Ranking nanobody variants against a bacterial DUF5320 protein

The target, a bacterial DUF5320 domain-containing protein (possibly one domain of it): MGRFEATLDQQQIQHGYSLLKLMEHLDHEMAVLNQQRLQEGLEEQERSRLTRVKRSHLRKIQDCIAELENSGFNQWLLERRLT

The starting binder, a nanobody (VHH): EVQLVESGGRLVRTGGSLRLSCAASGYTPPIYIVGWFRQAPGKEREVVAAILSRFSGTWYADSVKGRFTISRDNAKNTVYLQMNSLKPEDTAVYYCARQSILGGRDFTAENIDYWGQGTQVTVSS

Predicted complex (target, then binder):
């Protein structure tokens, strides 16, 4: 019957959107961290701490991306937005 | 100060191939939809192809499926549209477009957050 489409139940859809919201939240926090890291007079130890927090956020975002792709949420979302 | 800059549009013969590029600069969110629209003279902009950033998921309009391929190079922050088996009806200005996932609804011209300037593709007989 034409092209294959990803089929997700309601719980999978809600989880997918929760991961997207988490990714946007983490990205916003990284923007704040970047500004904090550029402040004049910041101790190098604190700058290093902020860098480590940013890297942790990046890893969490990458984990969310992998989970979204493995679940088929990405293809489901694209097809929903492009009809 | 997000900028999308298209390049690669030119005149080609029917049956030819062409590759468009869309280079992005400025803030890039972790996930967004990016794609290509086209506008032929006297017609409305129409979506041609789209991709979710960082994912393998792609979408194509029926009129180009099997002939066009969207792809990306994350290291260069660039999205490509490979156009094969070109036809005169593919003649249009091609626009790169980007939309935030959470801020947008349908991926349509009225919901796009950022547009490029456009690049002209002309397919001759």
């Amino acid at each position: 019957m034409g092209r294959f489409e990803a089929t997700l139940d309601q719980q999978q859809i809600q989880h997918g959107y929760s991961l997207l919201k988490l990714m946007e939240h983490l990205d916003h926090e990284m923007a704040v961290l970047n500004q904090q890291r550029l402040q004049e007079g910041l101790e190098e130890q604190e700058r290093s701490r902020l860098t480590r927090v940013k890297r942790s956020h990046l890893r969490k975002i990458q984990d969310c991306i992998a989970e979204l792709e493995n679940s088929g949420f990405n293809q489901w979302l694209l097809e929903r937005r492009l009809t | 100060e997000v900028q999308l800059v298209e390049s690669g549009g030119r005149l080609v013969r029917t049956g030819g191939s062409l590759r468009l590029s869309c280079a992005a600069s400025g803030y890039t969110p972790p996930i967004y939809i990016v794609g290509w629209f086209r506008q032929a003279p006297g017609k409305e902009r129409e979506v041609v192809a789209a991709i979710l950033s960082r994912f393998s998921g792609t979408w194509y309009a029926d009129s180009v499926k099997g002939r066009f391929t969207i792809s990306r190079d994350n290291a260069k922050n660039t999205v490509y549209l490979q156009m094969n088996s070109l036809k005169p009806e593919d003649t249009a200005v091609y626009y790169c477009a980007r939309q935030s996932i959470l801020g947008g609804r349908d991926f349509t011209a009225e919901n796009i957050d950022y547009w490029g300037q456009g690049t002209q593709v002309t397919v001759s007989s």

The site was almost entirely helical. The nanobody's CDR1 lay against target Leu20, Met23 and Asp27, while CDR2 covered target Ile65, Leu68, Glu69, Asn74 and Leu78. CDR3 reached from target Leu20 to Arg81 and Leu82, near the end of the chain. Residues are numbered sequentially along each chain, not by an antibody scheme.

However plausible, the structures and binding effects below were all computed, not measured. Each mutant was built from and compared with the parent, meaning the best design up to that point.

1. Pro30Gly was predicted to improve binding greatly. In CDR1, the proline had rested against target Met23 and Asp27, whereas glycine gave Asp27 a backbone hydrogen bond. Binder Tyr27 lost its bond to that aspartate, but binder Pro29 settled against it and Arg54 formed a salt bridge with it. Removing the rigid ring, which also frees a backbone NH, likely let the loop fit around the acid. This mutant became the parent.

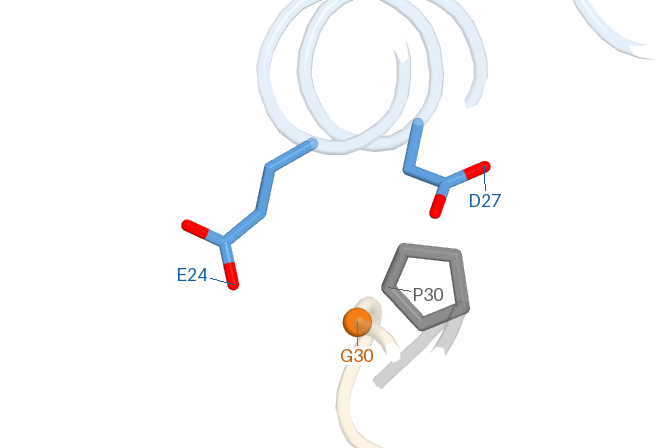
Pro30Gly beside target Glu24 and Asp27, with the old binder laid onto the new pose, the old residue in gray, the new in orange and the target's in blue. Only one of the repeated predictions is pictured each time, with dashes for its possible hydrogen bonds; the text goes by what most predictions agree on, which may be fewer bonds.

2. All told, the Phe55Lys mutant bound far more weakly in the model. The CDR2 phenylalanine had touched target Leu20, Met23, Ile65, Leu68, Glu69 and Asn74. Lysine kept only Asn74, to which it hydrogen-bonded. A charged tip was presumably ill suited to this largely hydrophobic patch, even with a glutamate nearby.

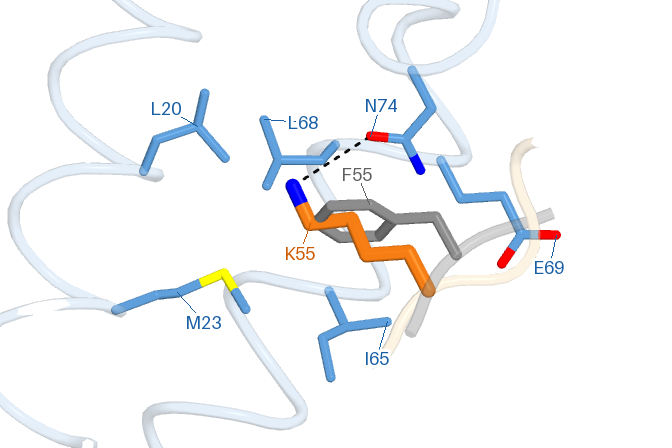
Phe55Lys among target Leu20, Met23, Ile65, Leu68, Glu69 and Asn74.

3. With Gly30Ser+Thr58Pro in place, predicted binding was weaker than the parent's. Serine kept the backbone bond to target Asp27 and added one through its side chain, but binder Arg54 lost its salt bridge there. In CDR2, proline gave up the threonine's backbone hydrogen bond to target Gln75. Either mutation could have been responsible.

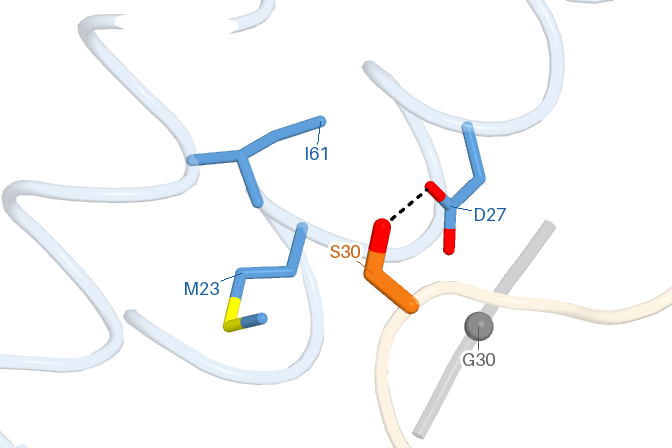
Gly30Ser near target Met23, Asp27 and Ile61, with the old binder laid onto the new pose.

4. With Ser56Asn installed, the nanobody was expected to be an equivalent binder. This CDR2 position kept its backbone hydrogen bonds to target Glu69 and Asn74, trading a side-chain bond to Asn74 for contact with Glu69. The backbone may therefore have mattered more than the hydroxyl. The parent was retained.

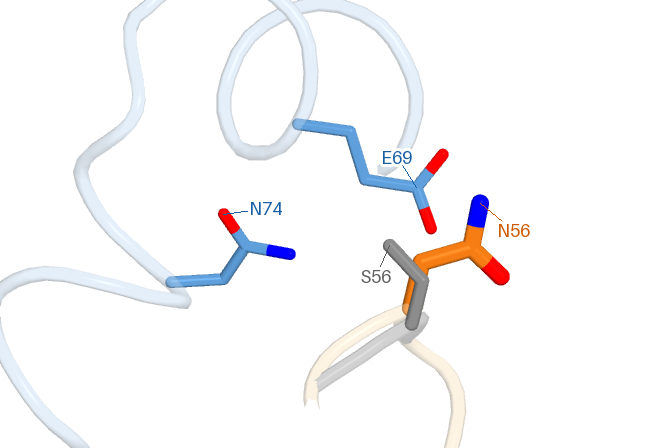
Ser56Asn beside target Glu69 and Asn74.

5. Arg105Leu on this target: a predicted impairment. The CDR3 arginine had made a backbone hydrogen bond to target Arg81, which leucine only grazed, and binder Leu102 lost contact with target Lys21. Since the missing bond came from the backbone, the side chain may have acted indirectly, through the shape of the loop.

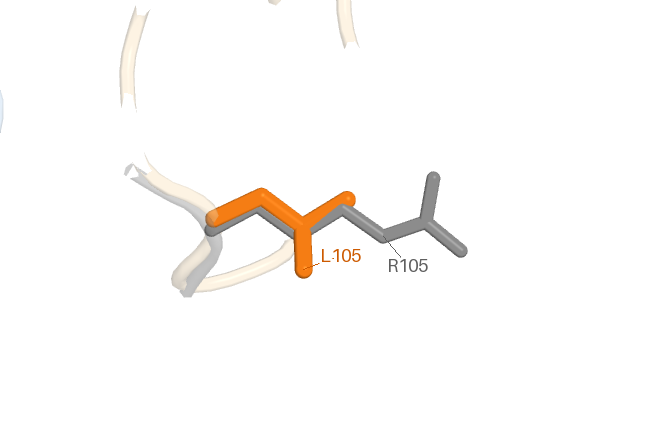
Arg105Leu, with no target residue close enough to be drawn.

6. Introducing Arg54Asn+Ser56Gly brought a decline in computed binding. The shorter, neutral asparagine lost the salt bridge to target Asp27, and glycine lost the serine's hydrogen bonds to target Glu69 and Asn74. CDR2 thus gave up polar anchors on both sides of position 55, and their costs could not be separated.

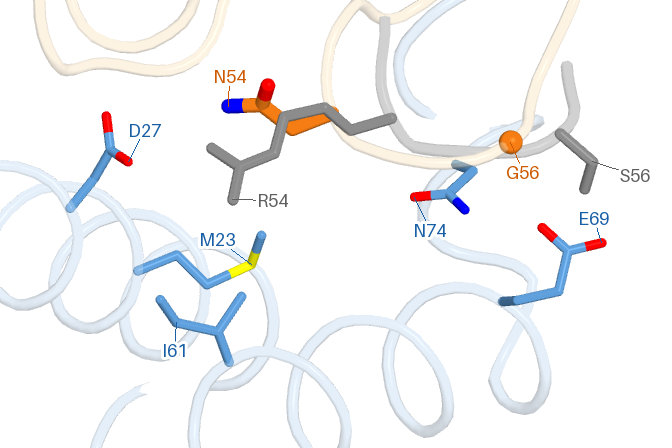
Arg54Asn+Ser56Gly with target Met23, Asp27, Ile61, Glu69 and Asn74.

7. Leu52Val was predicted to impair binding. The CDR2 leucine had spanned target Asn74 and Leu78, but valine reached only Leu78. Nearby, binder Ser56 lost its backbone bond to target Asn74, and binder Phe55 left target Leu20. Valine, though also hydrophobic, was apparently too short to fill the space.

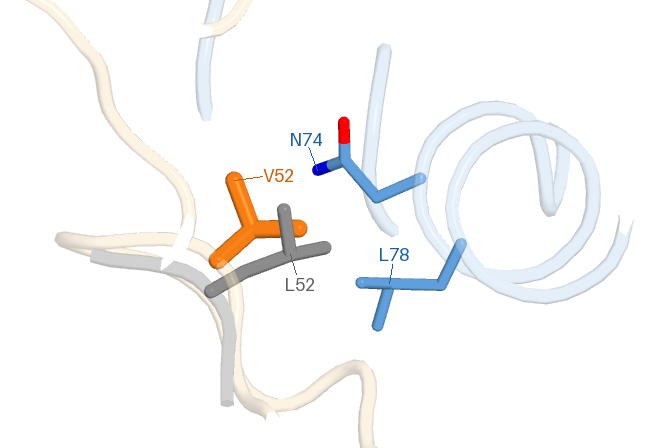
Leu52Val beside target Asn74 and Leu78.

8. All told, the Asp106Tyr mutant bound about as well as the parent in the model. The CDR3 aspartate had only brushed target Arg80 and Arg81. Tyrosine leaned on Arg81, while binder Gly30 lost its bond to target Asp27. The added contact brought no net benefit, and the aspartate stayed.

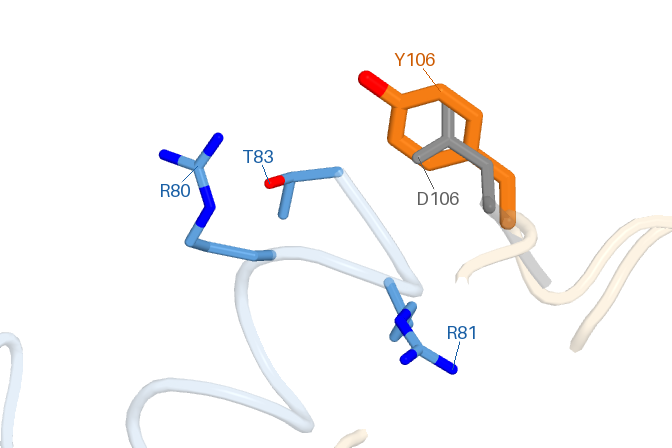
Asp106Tyr with target Arg80, Arg81 and Thr83.

9. With Phe55Met in place, predicted binding was stronger than the parent's. Methionine held on to target Leu68, Glu69 and Asn74 but dropped Leu20, Met23 and Ile65, so the contacts alone did not explain the gain. A flexible, uncharged chain may have fitted more comfortably than the ring while avoiding the cost of lysine's charge. The mutation was carried forward.

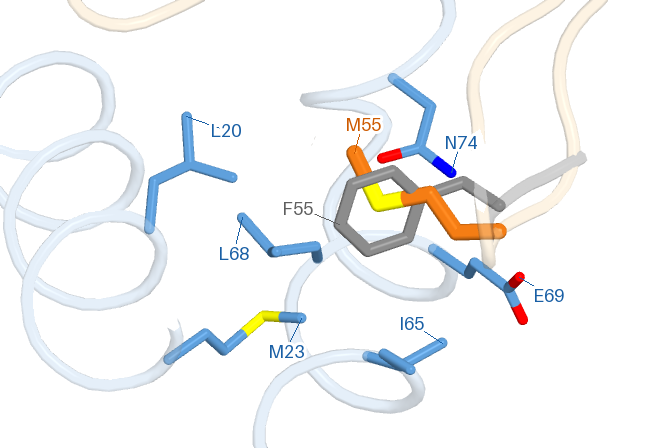
Phe55Met among target Leu20, Met23, Ile65, Leu68, Glu69 and Asn74.

10. With Tyr32Ala+Ile101Gly installed, the nanobody was expected to be a superior binder. Position 32 in CDR1 made no lasting target contact in either form. In CDR3, glycine gave up the isoleucine's contact with target Leu77 but kept its backbone bond to Arg81. Binder Ser100 gained a backbone bond to target Arg81, binder Asp106 a salt bridge to target Arg80, and binder Tyr27 a bond to the backbone of target His28. Less bulk may have let the loops resettle, though neither mutation could be credited alone. Both entered the parent.

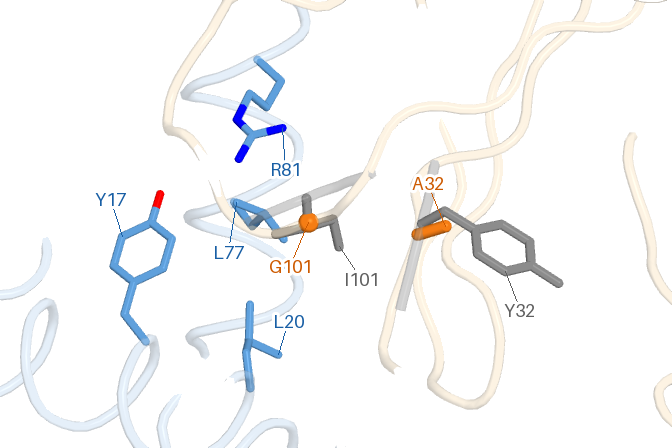
Tyr32Ala+Ile101Gly with target Tyr17, Leu20, Leu77 and Arg81.

11. Arg54His+Ser100Asn on this target: a large predicted impairment. Histidine lost the salt bridge to target Asp27, and binder Gly30 lost its bond to the same residue. Asparagine let go of target Arg81. Both replacements of Arg54 had now fared poorly, which suggested a need for its reach and charge, although each came with a second mutation.

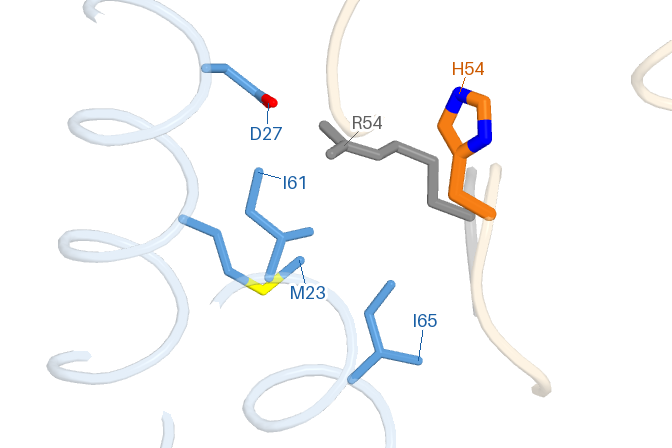
Arg54His near target Met23, Asp27, Ile61 and Ile65.

12. Introducing Gly104Ile brought a decline in modelled binding. The CDR3 glycine had hydrogen-bonded through its backbone to target Arg80, whereas isoleucine merely skimmed target Tyr17 and Arg81. Binder Gly103 gained a backbone bond to Arg81 as Ser100 lost one. A branched side chain probably disturbed a turn that suited glycine.

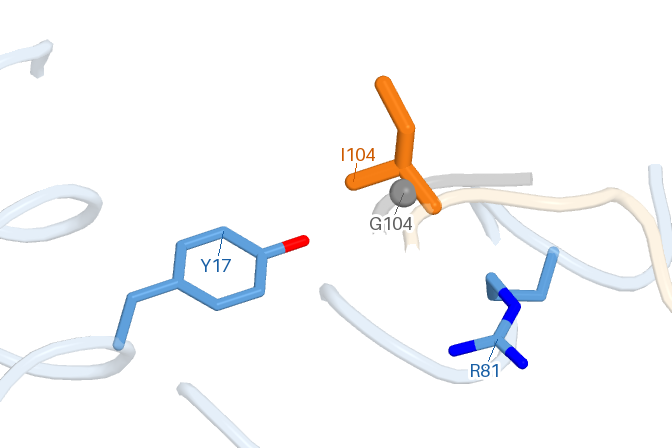
Gly104Ile beside target Tyr17 and Arg81.

13. Gln99Tyr+Arg105Glu was predicted to impair binding. Both CDR3 positions lost their hydrogen bonds to target Arg81, as did binder Ser100 and Gly101, although Gly103 gained one. Glutamate might seem a natural partner for the target's arginines, but it formed no salt bridge. The thinned network around Arg81 was the likely cause, whichever mutation produced it.

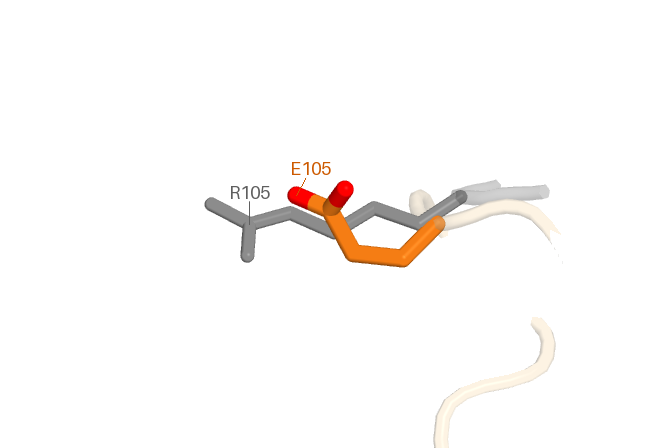
Arg105Glu, with no target residue near enough to appear.

14. All told, the Phe107Met mutant bound much like the parent in the model. Methionine reproduced this CDR3 residue's backbone-to-backbone hydrogen bond with target Arg81 and its packing against Arg81 and Leu82. A sizeable hydrophobic side chain seemed sufficient, aromatic or not. The parent kept its phenylalanine.

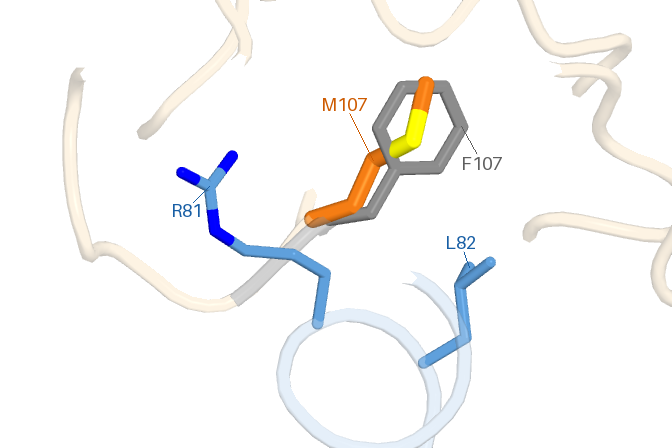
Phe107Met beside target Arg81 and Leu82.

15. With Tyr27Arg+Leu102Thr in place, predicted binding was about the same as the parent's. In CDR1, arginine abandoned the tyrosine's hydrogen bonds and packing with target His28. In CDR3, threonine left target Leu20, stayed against Lys21 and hydrogen-bonded to Glu24. A loss and a gain may have cancelled, or both may have been minor. Neither mutation was kept.

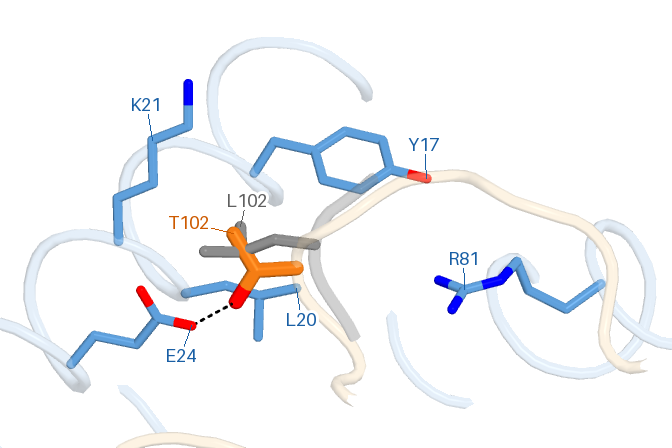
Leu102Thr among target Tyr17, Leu20, Lys21, Glu24 and Arg81.

16. With Leu52Phe installed, the nanobody was expected to be a far inferior binder. The ring retained target Asn74 and Leu78 and added Leu77. However, binder Met55 lost contact with target Glu69, and CDR1 lost its packing against target Glu24 and its bond to the backbone of His28. The extra bulk may have shifted the whole binder. Together with the valine result, this suggested a leucine-sized space.

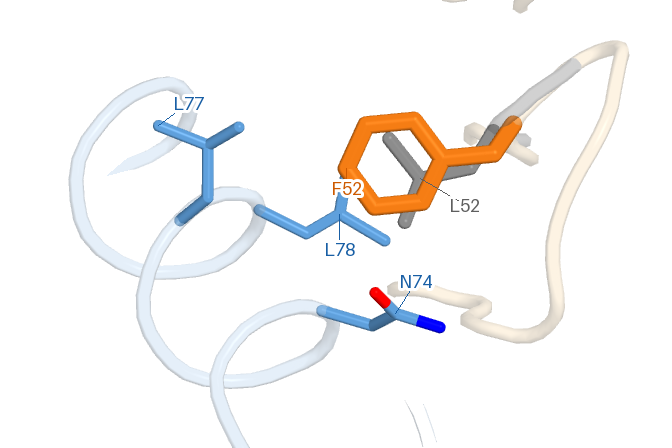
Leu52Phe beside target Asn74, Leu77 and Leu78.

The best design overall was mutant 10, which carried Pro30Gly+Tyr32Ala+Phe55Met+Ile101Gly. It was predicted to bind far better than the start, and its interface was modelled with confidence.

Its sequence: EVQLVESGGRLVRTGGSLRLSCAASGYTPGIAIVGWFRQAPGKEREVVAAILSRMSGTWYADSVKGRFTISRDNAKNTVYLQMNSLKPEDTAVYYCARQSGLGGRDFTAENIDYWGQGTQVTVSS

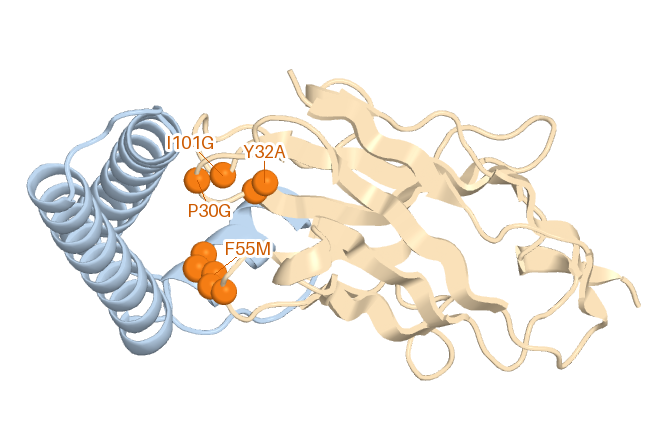
The whole final complex, with the target in pale blue, the binder in pale orange and the side chains that differ from the start as orange spheres.

What this target wanted from a binder, according to the predictions, was a close polar fit at its Asp27 and at its Arg80 and Arg81. Target Asp27 was best served by a glycine backbone at binder position 30 and a long, positive side chain at 54. The target's arginines favored a compact CDR3, with backbone hydrogen bonds from Ser100, Gly101, Gly104, Arg105 and Phe107, supported by the side chains of Gln99 and Asp106.

For packing, the predictions favored leucine at binder position 52 against target Asn74 and Leu78, methionine at 55 against target Leu68, and phenylalanine or methionine at 107 against target Leu82. Binder position 56 accepted serine or asparagine, both of which preserved its backbone bonds.

The predictions argued against proline at binder position 30, lysine at 55, valine or phenylalanine at 52, a bulky residue at 104 and replacement of Arg105. Paired mutations also cautioned against giving up Arg54. Added contact was no guarantee of improvement, and the favored side chains appeared to be those that left the surrounding loops free to make their hydrogen bonds.